Substitutions in a nanobody designed against a phage tail assembly chaperone

The target was the phage tail assembly chaperone protein (TAC) from Alicyclobacillus, possibly a single domain of it.

Target sequence: MRLELNDLQTGAYAMVRDKAPWGLLKRVAKYVGNNEPDADEQDALFAEILSRMVTEWNVKDEDGNDVPIPSKATAEQLDLVDGQIIMRIINHVRNVLAGVNTDPNSETASSTS

Starting nanobody, numbered sequentially along the chain: EVQLVESGGGVVQPGGSLRLSCAASGSISSIHIMAWYRQAPGKQRELVALILSDGSPGSADSVKGRFTISRVNAKDTVYLQMNSLRPEDTALYYCYMVQLGSRSFRNYWGQGTLVTVSS

The two are predicted to dock like this:
Amino acid sequence: MRLELNDLQTGAYAMVRDKAPWGLLKRVAKYVGNNEPDADEQDALFAEILSRMVTEWNVKDEDGNDVPIPSKATAEQLDLVDGQIIMRIINHVRNVLAGVNTDPNSETASSTS
Amino acid sequence: EVQLVESGGGVVQPGGSLRLSCAASGSISSIHIMAWYRQAPGKQRELVALILSDGSPGSADSVKGRFTISRVNAKDTVYLQMNSLRPEDTALYYCYMVQLGSRSFRNYWGQGTLVTVSS
């Protein structure tokens, strides 16, 4: 699936998997964070999610340098990416991880009884 | 805030079956994963099965083909059907939910329901 990021960075996009690998689902389901999650653990989880779910992108960092796809980028390289881009991708990916249909009618139908 | 309440545990002979239920209540996000974990005495808690919001299931290799996770569309209830039970399945079974918030994930645990497989 292609995510357009052009409104955040001219010409930017990301290709995101339509389904999460079982190993990633286990990692997310094992996450032990609570109301105040450990920032280091949360950062590591999001980095792993990006690494396993983003297959292609043409994103630049704050200095204008090309950033490798998350599976090949260093933590320092990812830290220089616009936070709004990261959040856009994470917001989409968390729907994929949870198997959420973004169609409002499907969500409404699941709540009827 | 979410509450998870398990039921359906009990004592069963090897080869028998049980169905566990987990009822979720409170402020339930549509973006979540529900799961069953188990913990045998002296062992670490382990993932048994998980289910996505669209009903897509997954299970650990140790229970694959014997345990089936499912959910009811009209209710926030998840089931674990356990067939061909073995003594090594004896454990406290926990319902679990992780809500995938945009800024952080939050998890919730039930109190557990005991399953004993013995002759």
């Amino acid at each position: 699936m292609r995510l357009e990021l052009n409104d955040l960075q001219t010409g930017a996009y990301a290709m995101v998997r339509d389904k999460a690998p079982w190993g990633l689902l286990k990692r997310v389901a094992k996450y032990v964070g609570n109301n105040e999650p450990d920032a280091d653990e949360q950062d590591a989880l999001f980095a792993e999610i990006l690494s396993r779910m983003v297959t292609e992108w043409n994103v630049k960092d704050e200095d204008g340098n090309d950033v490798p796809i998350p599976s090949k980028a260093t933590a320092e390289q990812l830290d220089l990416v616009d936070g709004q881009i990261i959040m856009r991708i994470i917001n989409h990916v968390r729907n994929v991880l949870a198997g959420v249909n973004t169609d409002p009618n499907s969500e409404t139908a699941s709540s009827t009884s | 805030e979410v509450q998870l309440v398990e039921s359906g545990g009990g004592v069963v002979q090897p080869g028998g079956s049980l169905r566990l239920s987990c009822a979720a209540s409170g402020s339930i996000s549509s973006i979540h994963i529900m799961a069953w974990y188990r913990q045998a005495p002296g062992k670490q808690r382990e993932l048994v099965a998980l289910i996505l919001s669209d009903g897509s299931p997954g299970s650990a290799d140790s229970v694959k083909g014997r345990f089936t996770i499912s959910r009811v569309n009209a209710k926030d209830t998840v089931y674990l059907q356990m067939n061909s039970l073995r003594p090594e399945d004896t454990a406290l079974y926990y319902c679990y939910m992780v809500q995938l918030g945009s800024r952080s994930f939050r998890n919730y645990w039930g109190q557990g329901t005991l399953v004993t497989v013995s002759s």

All structures and binding outcomes described here were computed, and none was tested by experiment.

In step 1, I33->H/D54->Y was predicted to bind much more weakly than the starting design, which served as the reference. Binder I33, in CDR1, had grazed target L25, V28, L97 and A98, and binder D54, in CDR2, had rested on target G99. The variant could not be placed reliably on the target. A polar histidine may have suited that hydrophobic patch poorly, but the two effects could not be separated.

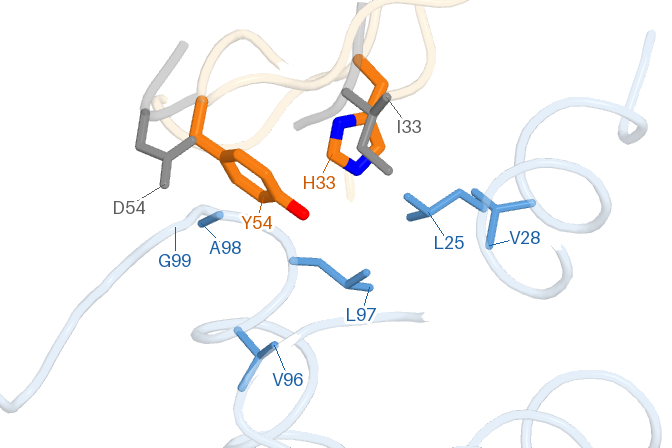
I33->H and D54->Y near target L25, V28, L97, A98 and G99, with old side chains in gray, new ones in orange and target residues in blue. Throughout, dashed lines are the polar contacts of just the one model drawn; the discussion ignores those that don't recur across predictions.

Step 2, L52->I/S102->G, came out far behind in the prediction and gave no dependable complex. In the reference, CDR2 residue L52 lay against target A98 and G99, while CDR3 residue S102 only brushed target M87, I90, N91 and R94. Isoleucine branches closer to the backbone than leucine, and glycine makes a loop more flexible, so either could have disturbed the fit.

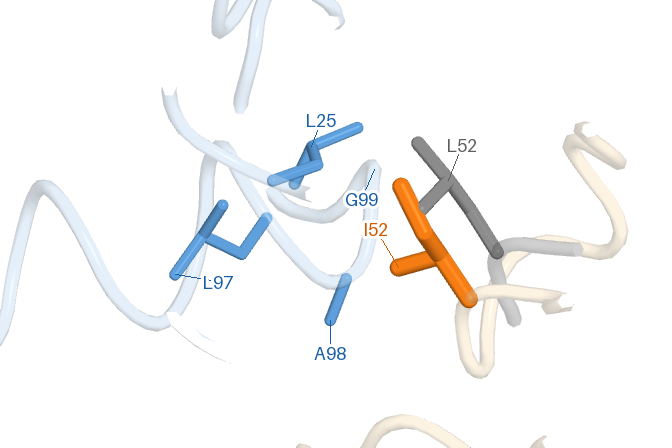
L52->I beside target L25, L97, A98 and G99.

The substitutions of step 3, S53->P/L100->D, were predicted to be strongly deleterious. Binder S53 had formed a backbone-to-backbone hydrogen bond with target A98. Binder L100, in CDR3, had hydrogen-bonded through its backbone to target R94 and leaned on R94, L97 and A98. No binding mode was defined afterwards. Proline lacks an amide hydrogen and restricts the backbone, while aspartate would have brought charge to a largely nonpolar contact.

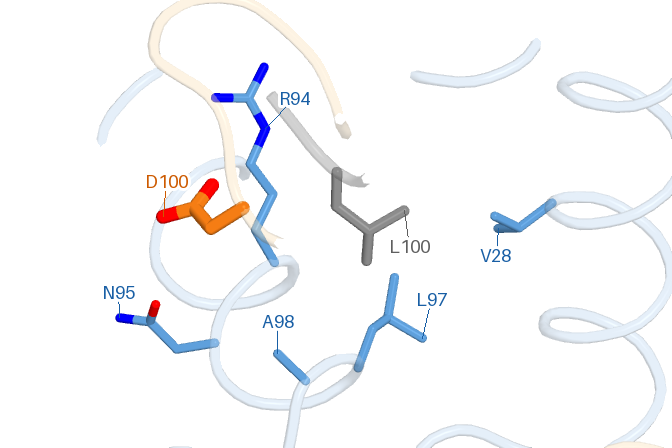
L100->D near target V28, R94, L97 and A98.

With S30->T/S53->R/G101->N in step 4, the nanobody was far less likely to bind, by the model. Binder S30 and G101 had made only marginal contact with target V100 and R94, respectively. The variant's position was uncertain, although a long, charged arginine may have been hard to accommodate beside the backbone bond from binder residue 53 to target A98.

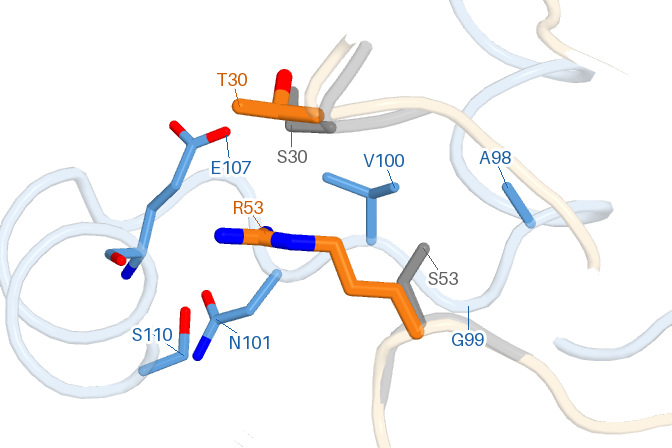
S53->R and S30->T, laid onto the earlier design's pose, near target A98, G99, V100 and N101.

Step 5 introduced L50->M/D54->W, which was predicted to be very harmful. CDR2 residue L50 had sat against the hydrophobic target residues W22 and L25, and binder D54 against target G99. No trustworthy arrangement emerged. As in step 1, a large aromatic group at position 54 may have crowded the target loop, though a second substitution was present both times.

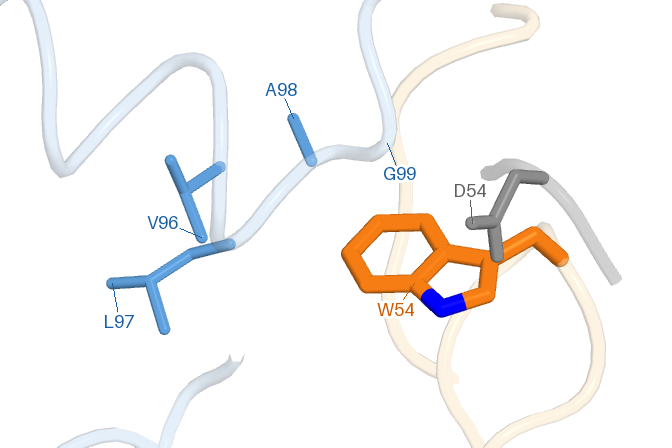
D54->W beside target L97, A98 and G99.

In step 6, R103->D/F105->W/N107->L, all in CDR3, came out behind in the prediction. Binder F105 had nestled among target V28, Y31, L45, F46 and I49. Binder N107 had hydrogen-bonded to the target Y31 backbone and touched V32, while binder R103 skimmed target Q42 and F46. The new contacts could not be established. Tryptophan may have been too large for the hydrophobic pocket, but the variant also reversed a charge and removed a hydrogen-bonding side chain.

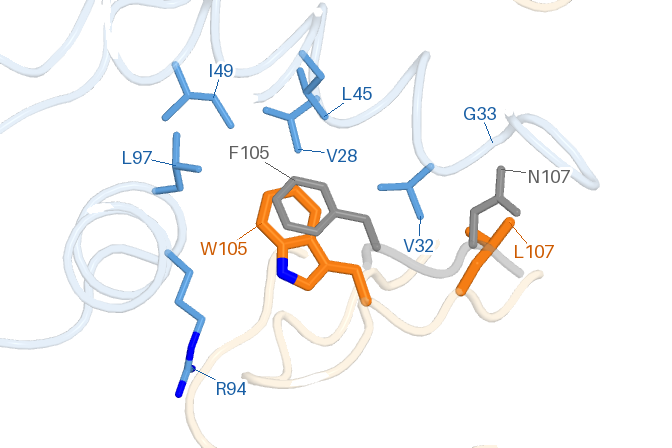
F105->W and N107->L near target V28, V32, L45 and I49.

S30->L/F105->L, in step 7, was predicted to bind far more weakly, with no well-defined complex. Binder S30 had scarcely reached target V100, whereas binder F105 made extensive hydrophobic contact. The smaller, nonaromatic leucine may have left that pocket underfilled, though an effect from position 30 could not be excluded.

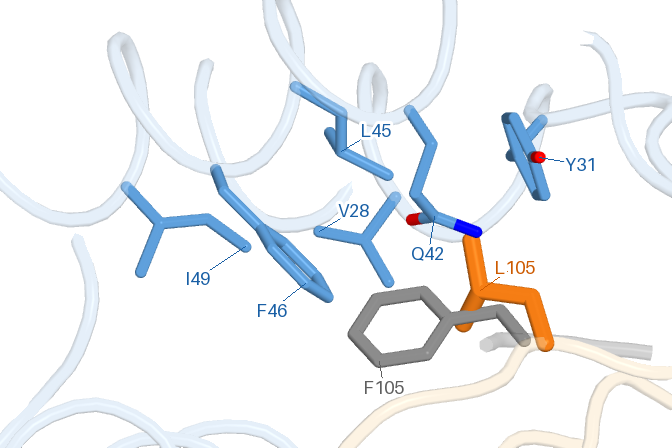
F105->L, laid onto the earlier design's pose, among target V28, Y31, L45, F46 and I49.

For step 8, L50->F/G58->D/F105->L, the prediction was strongly deleterious, and the nanobody found no convincing position. Binder L50 had contacted target W22 and L25, and binder G58 had lain at the edge of W22. Both gained bulk. Sharing F105->L with step 7 strengthened the suspicion that the pocket preferred phenylalanine, without proving it.

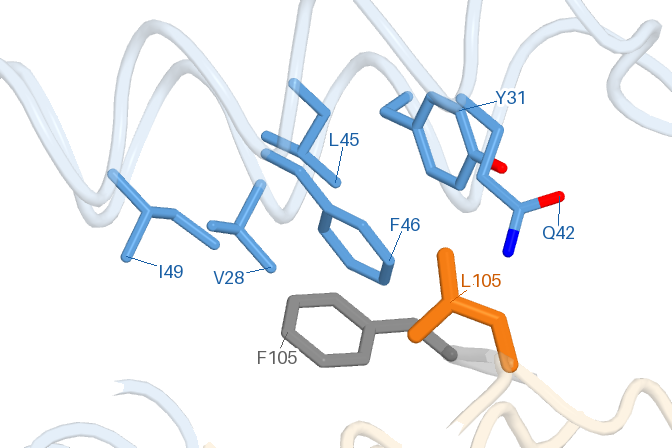
F105->L among target V28, Y31, L45, F46 and I49.

The step 9 variant, I31->F/S102->I, was much less likely to bind, by the model. CDR1 residue I31 had rested on target R94, and binder S102 had lain close to target M87, I90, N91 and R94. Both substitutions added nonpolar bulk beside a partly polar stretch of helix. This may have been a poor match, but no reliable structure was available to show it.

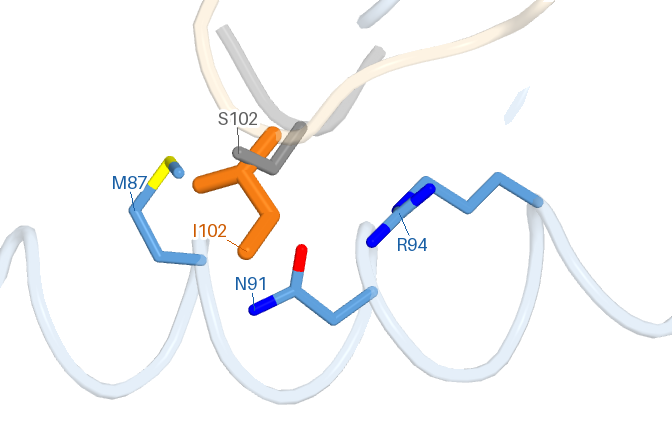
S102->I, laid onto the earlier design's pose, near target M87, N91 and R94.

In step 10, S30->F/S53->W came out well behind in the prediction, leaving the binding mode unresolved. Binder S30 had been near target V100, and binder S53 had been bonded to the target A98 backbone. Two large aromatic side chains may have kept the nanobody from approaching this part of the target closely enough for backbone pairing.

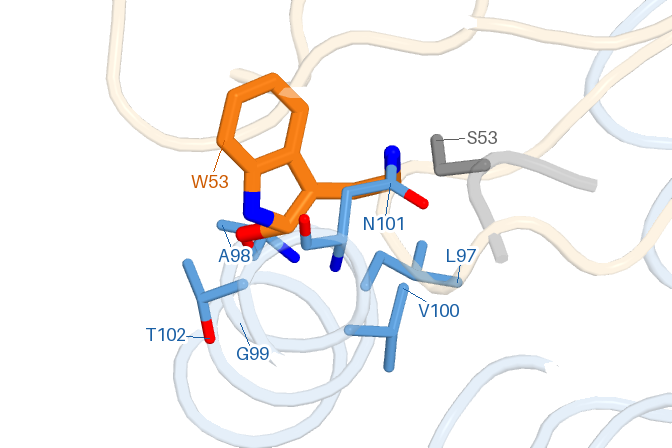
S53->W near target A98, G99, V100 and N101.

Step 11, D54->N/Y96->R, was predicted to be harmful, and the model did not settle on a complex. Binder D54 had contacted target G99. CDR3 residue Y96 had covered target A29 and hydrogen-bonded to the backbone of target A29 and Y31. Asparagine kept the size of aspartate, so the more drastic exchange of an aromatic ring for a flexible, charged arginine was the likelier cause.

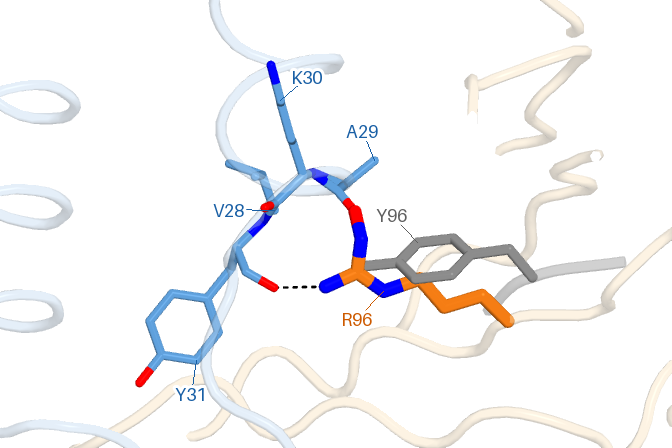
Y96->R beside target V28, A29, K30 and Y31.

L52->R/V98->L, in step 12, was predicted to bind more weakly. Binder L52 had lain on target A98 and G99, and CDR3 residue V98 had only just reached target V28 and A29. No placement was credible. Arginine would have put a charge against small nonpolar residues, and together with step 2 this suggested that leucine fitted position 52 particularly well.

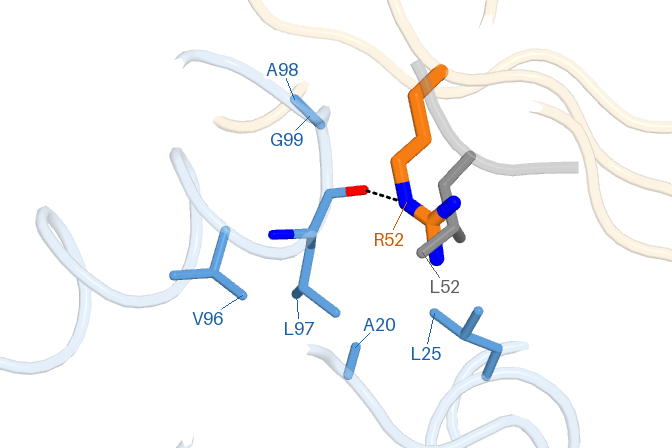
L52->R near target L25, L97, A98 and G99.

In step 13, Y96->W/V98->L/N107->D was predicted to bind more tightly and became the reference. Binder W96 gave up the tyrosine's hydrogen bonds but spread over target A29, V32 and G33. The longer binder L98 reached target V32, and binder D107 stayed against V32 while losing the bond to the target Y31 backbone. Broader nonpolar coverage of this helix end seems to have outweighed the lost bonds, although no substitution was isolated.

Elsewhere, binder R45 gained a hydrogen bond to the target G33 backbone, binder L52 reached target L25, and binder R103 formed a salt bridge with target D43, while binder L47 lost contact with target W22. The presence of V98->L here pointed to L52->R as the likelier problem in step 12.

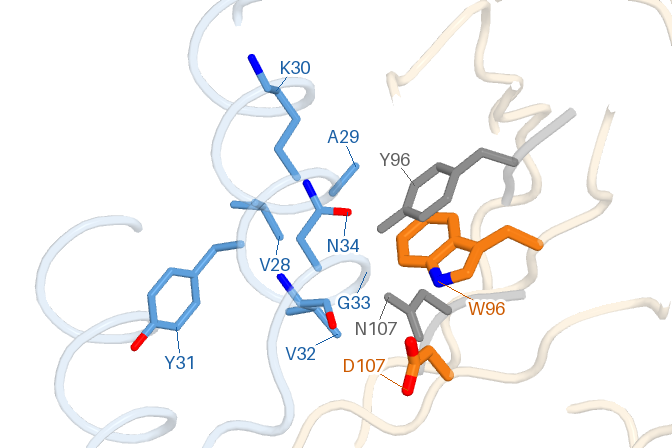
Y96->W and N107->D near target A29, Y31, V32 and G33.

Step 14 added S53->V/S59->M, which was predicted to be beneficial, and both substitutions were carried into the new reference. Binder V53 kept the backbone pairing with target A98 and traded the serine's additional hydrogen bond to that backbone for nonpolar contact with target V100. Binder M59, like the serine before it, only grazed target W22. The contacts therefore pointed to valine, which may have been compact enough to preserve the pairing, unlike arginine or tryptophan, and lacked proline's backbone constraints.

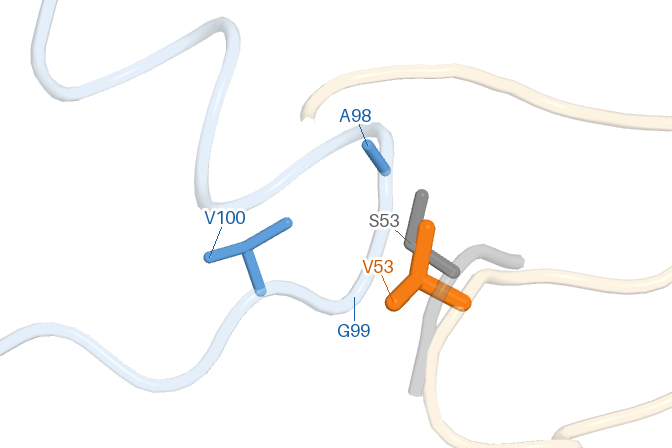
S53->V beside target A98, G99 and V100.

With I31->H/S104->R in step 15, the design came out ahead in the prediction and replaced the reference. Binder I31 had contacted target R94 and N95. H31 kept these, extended to target A98 and V100, and hydrogen-bonded to N95, which the phenylalanine ring of step 9 could not have done. In CDR3, binder S104 had hardly touched target Q42 and F46, whereas R104 lay against Q42. Binder L100 lost its packing against target R94. Both new side chains plausibly suited their polar neighbors, and their shares of the gain were unknown.

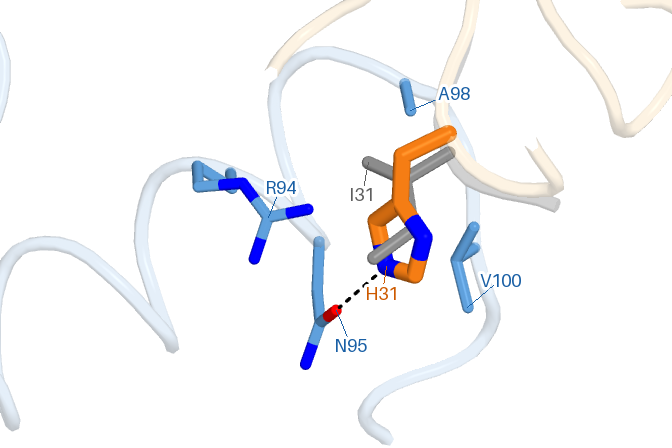
I31->H beside target R94, N95, A98 and V100.

In step 16, G101->V/D107->E was predicted to be deleterious, and the reference was kept. Binder E107 still touched target V32, but its longer side chain brought a negative charge near target E36, a likely source of repulsion. Binder G101 had brushed target F46 and R94, and V101 brushed only R94. Nearby contacts shifted: binder L100 moved from target A98 to R94, and binder S102 lost R94. A new hydrogen bond from binder H31 to target R94 and contact between binder R103 and target F46 apparently did not compensate.

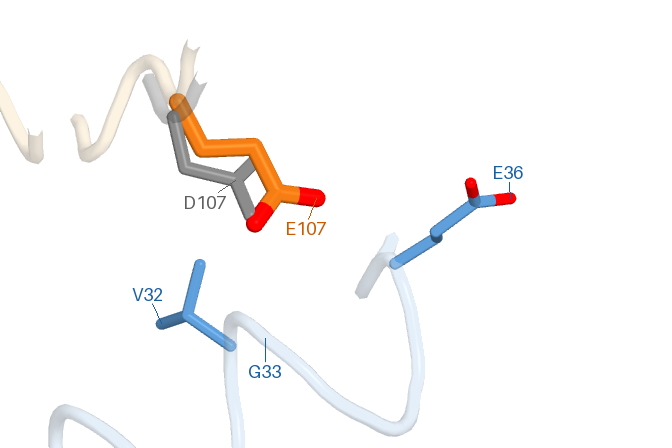
D107->E near target V32, G33 and E36.

S102->T/F105->D, in step 17, made the nanobody far less likely to bind, by the model, and was not retained. Binder S102 had rested on target R94. Binder F105 had fitted among target V28, L45, F46 and I49, with its backbone hydrogen-bonded to target Q42. No reliable complex remained. Burying a small, charged aspartate in that hydrophobic pocket was probably the larger cost.

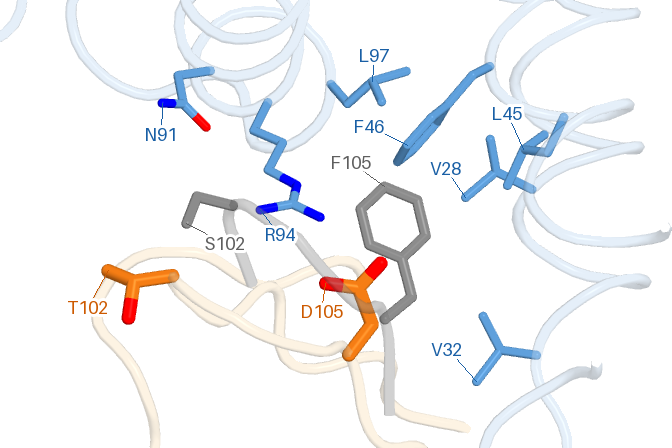
F105->D and S102->T near target V28, L45, F46 and R94.

The best design was that of step 15, carrying I31->H/S53->V/S59->M/Y96->W/V98->L/S104->R/N107->D. It was predicted to bind much more tightly than the starting nanobody, with moderate confidence in its modelled interface.

Final nanobody: EVQLVESGGGVVQPGGSLRLSCAASGSISSHHIMAWYRQAPGKQRELVALILVDGSPGMADSVKGRFTISRVNAKDTVYLQMNSLRPEDTALYYCWMLQLGSRRFRDYWGQGTLVTVSS

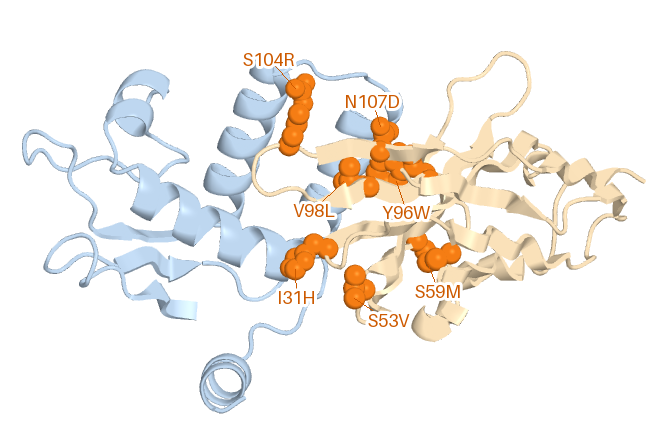
The final complex, with the target in pale blue, the binder in pale orange and side chains that differ from the start as orange spheres.

Overall, the predictions favored a binder that covered the target's hydrophobic helical surface and paired with the backbone at target A98 and G99. The favored residues were phenylalanine at binder position 105, among target V28, L45, F46 and I49, and leucines at 50, 52 and 100, against target W22, L25 and L97 to G99. Tryptophan at binder position 96 and leucine at 98 covered target A29, V32 and G33, while framework residues Y37, L47 and W109 bordered the same helix. Compact side chains suited the backbone pairing at binder positions 53 and 54. At the polar margins, the predictions favored binder H31 beside target N95, binder R104 beside target Q42, and the shorter aspartate over glutamate at binder position 107, near target E36.

The predictions disfavored variants with charged residues at binder positions 52, 96, 100 or 105, large side chains at 53 or 54, proline at 53, or any tested replacement of F105. Because substitutions were always made in combination, these preferences for individual positions remained inferences.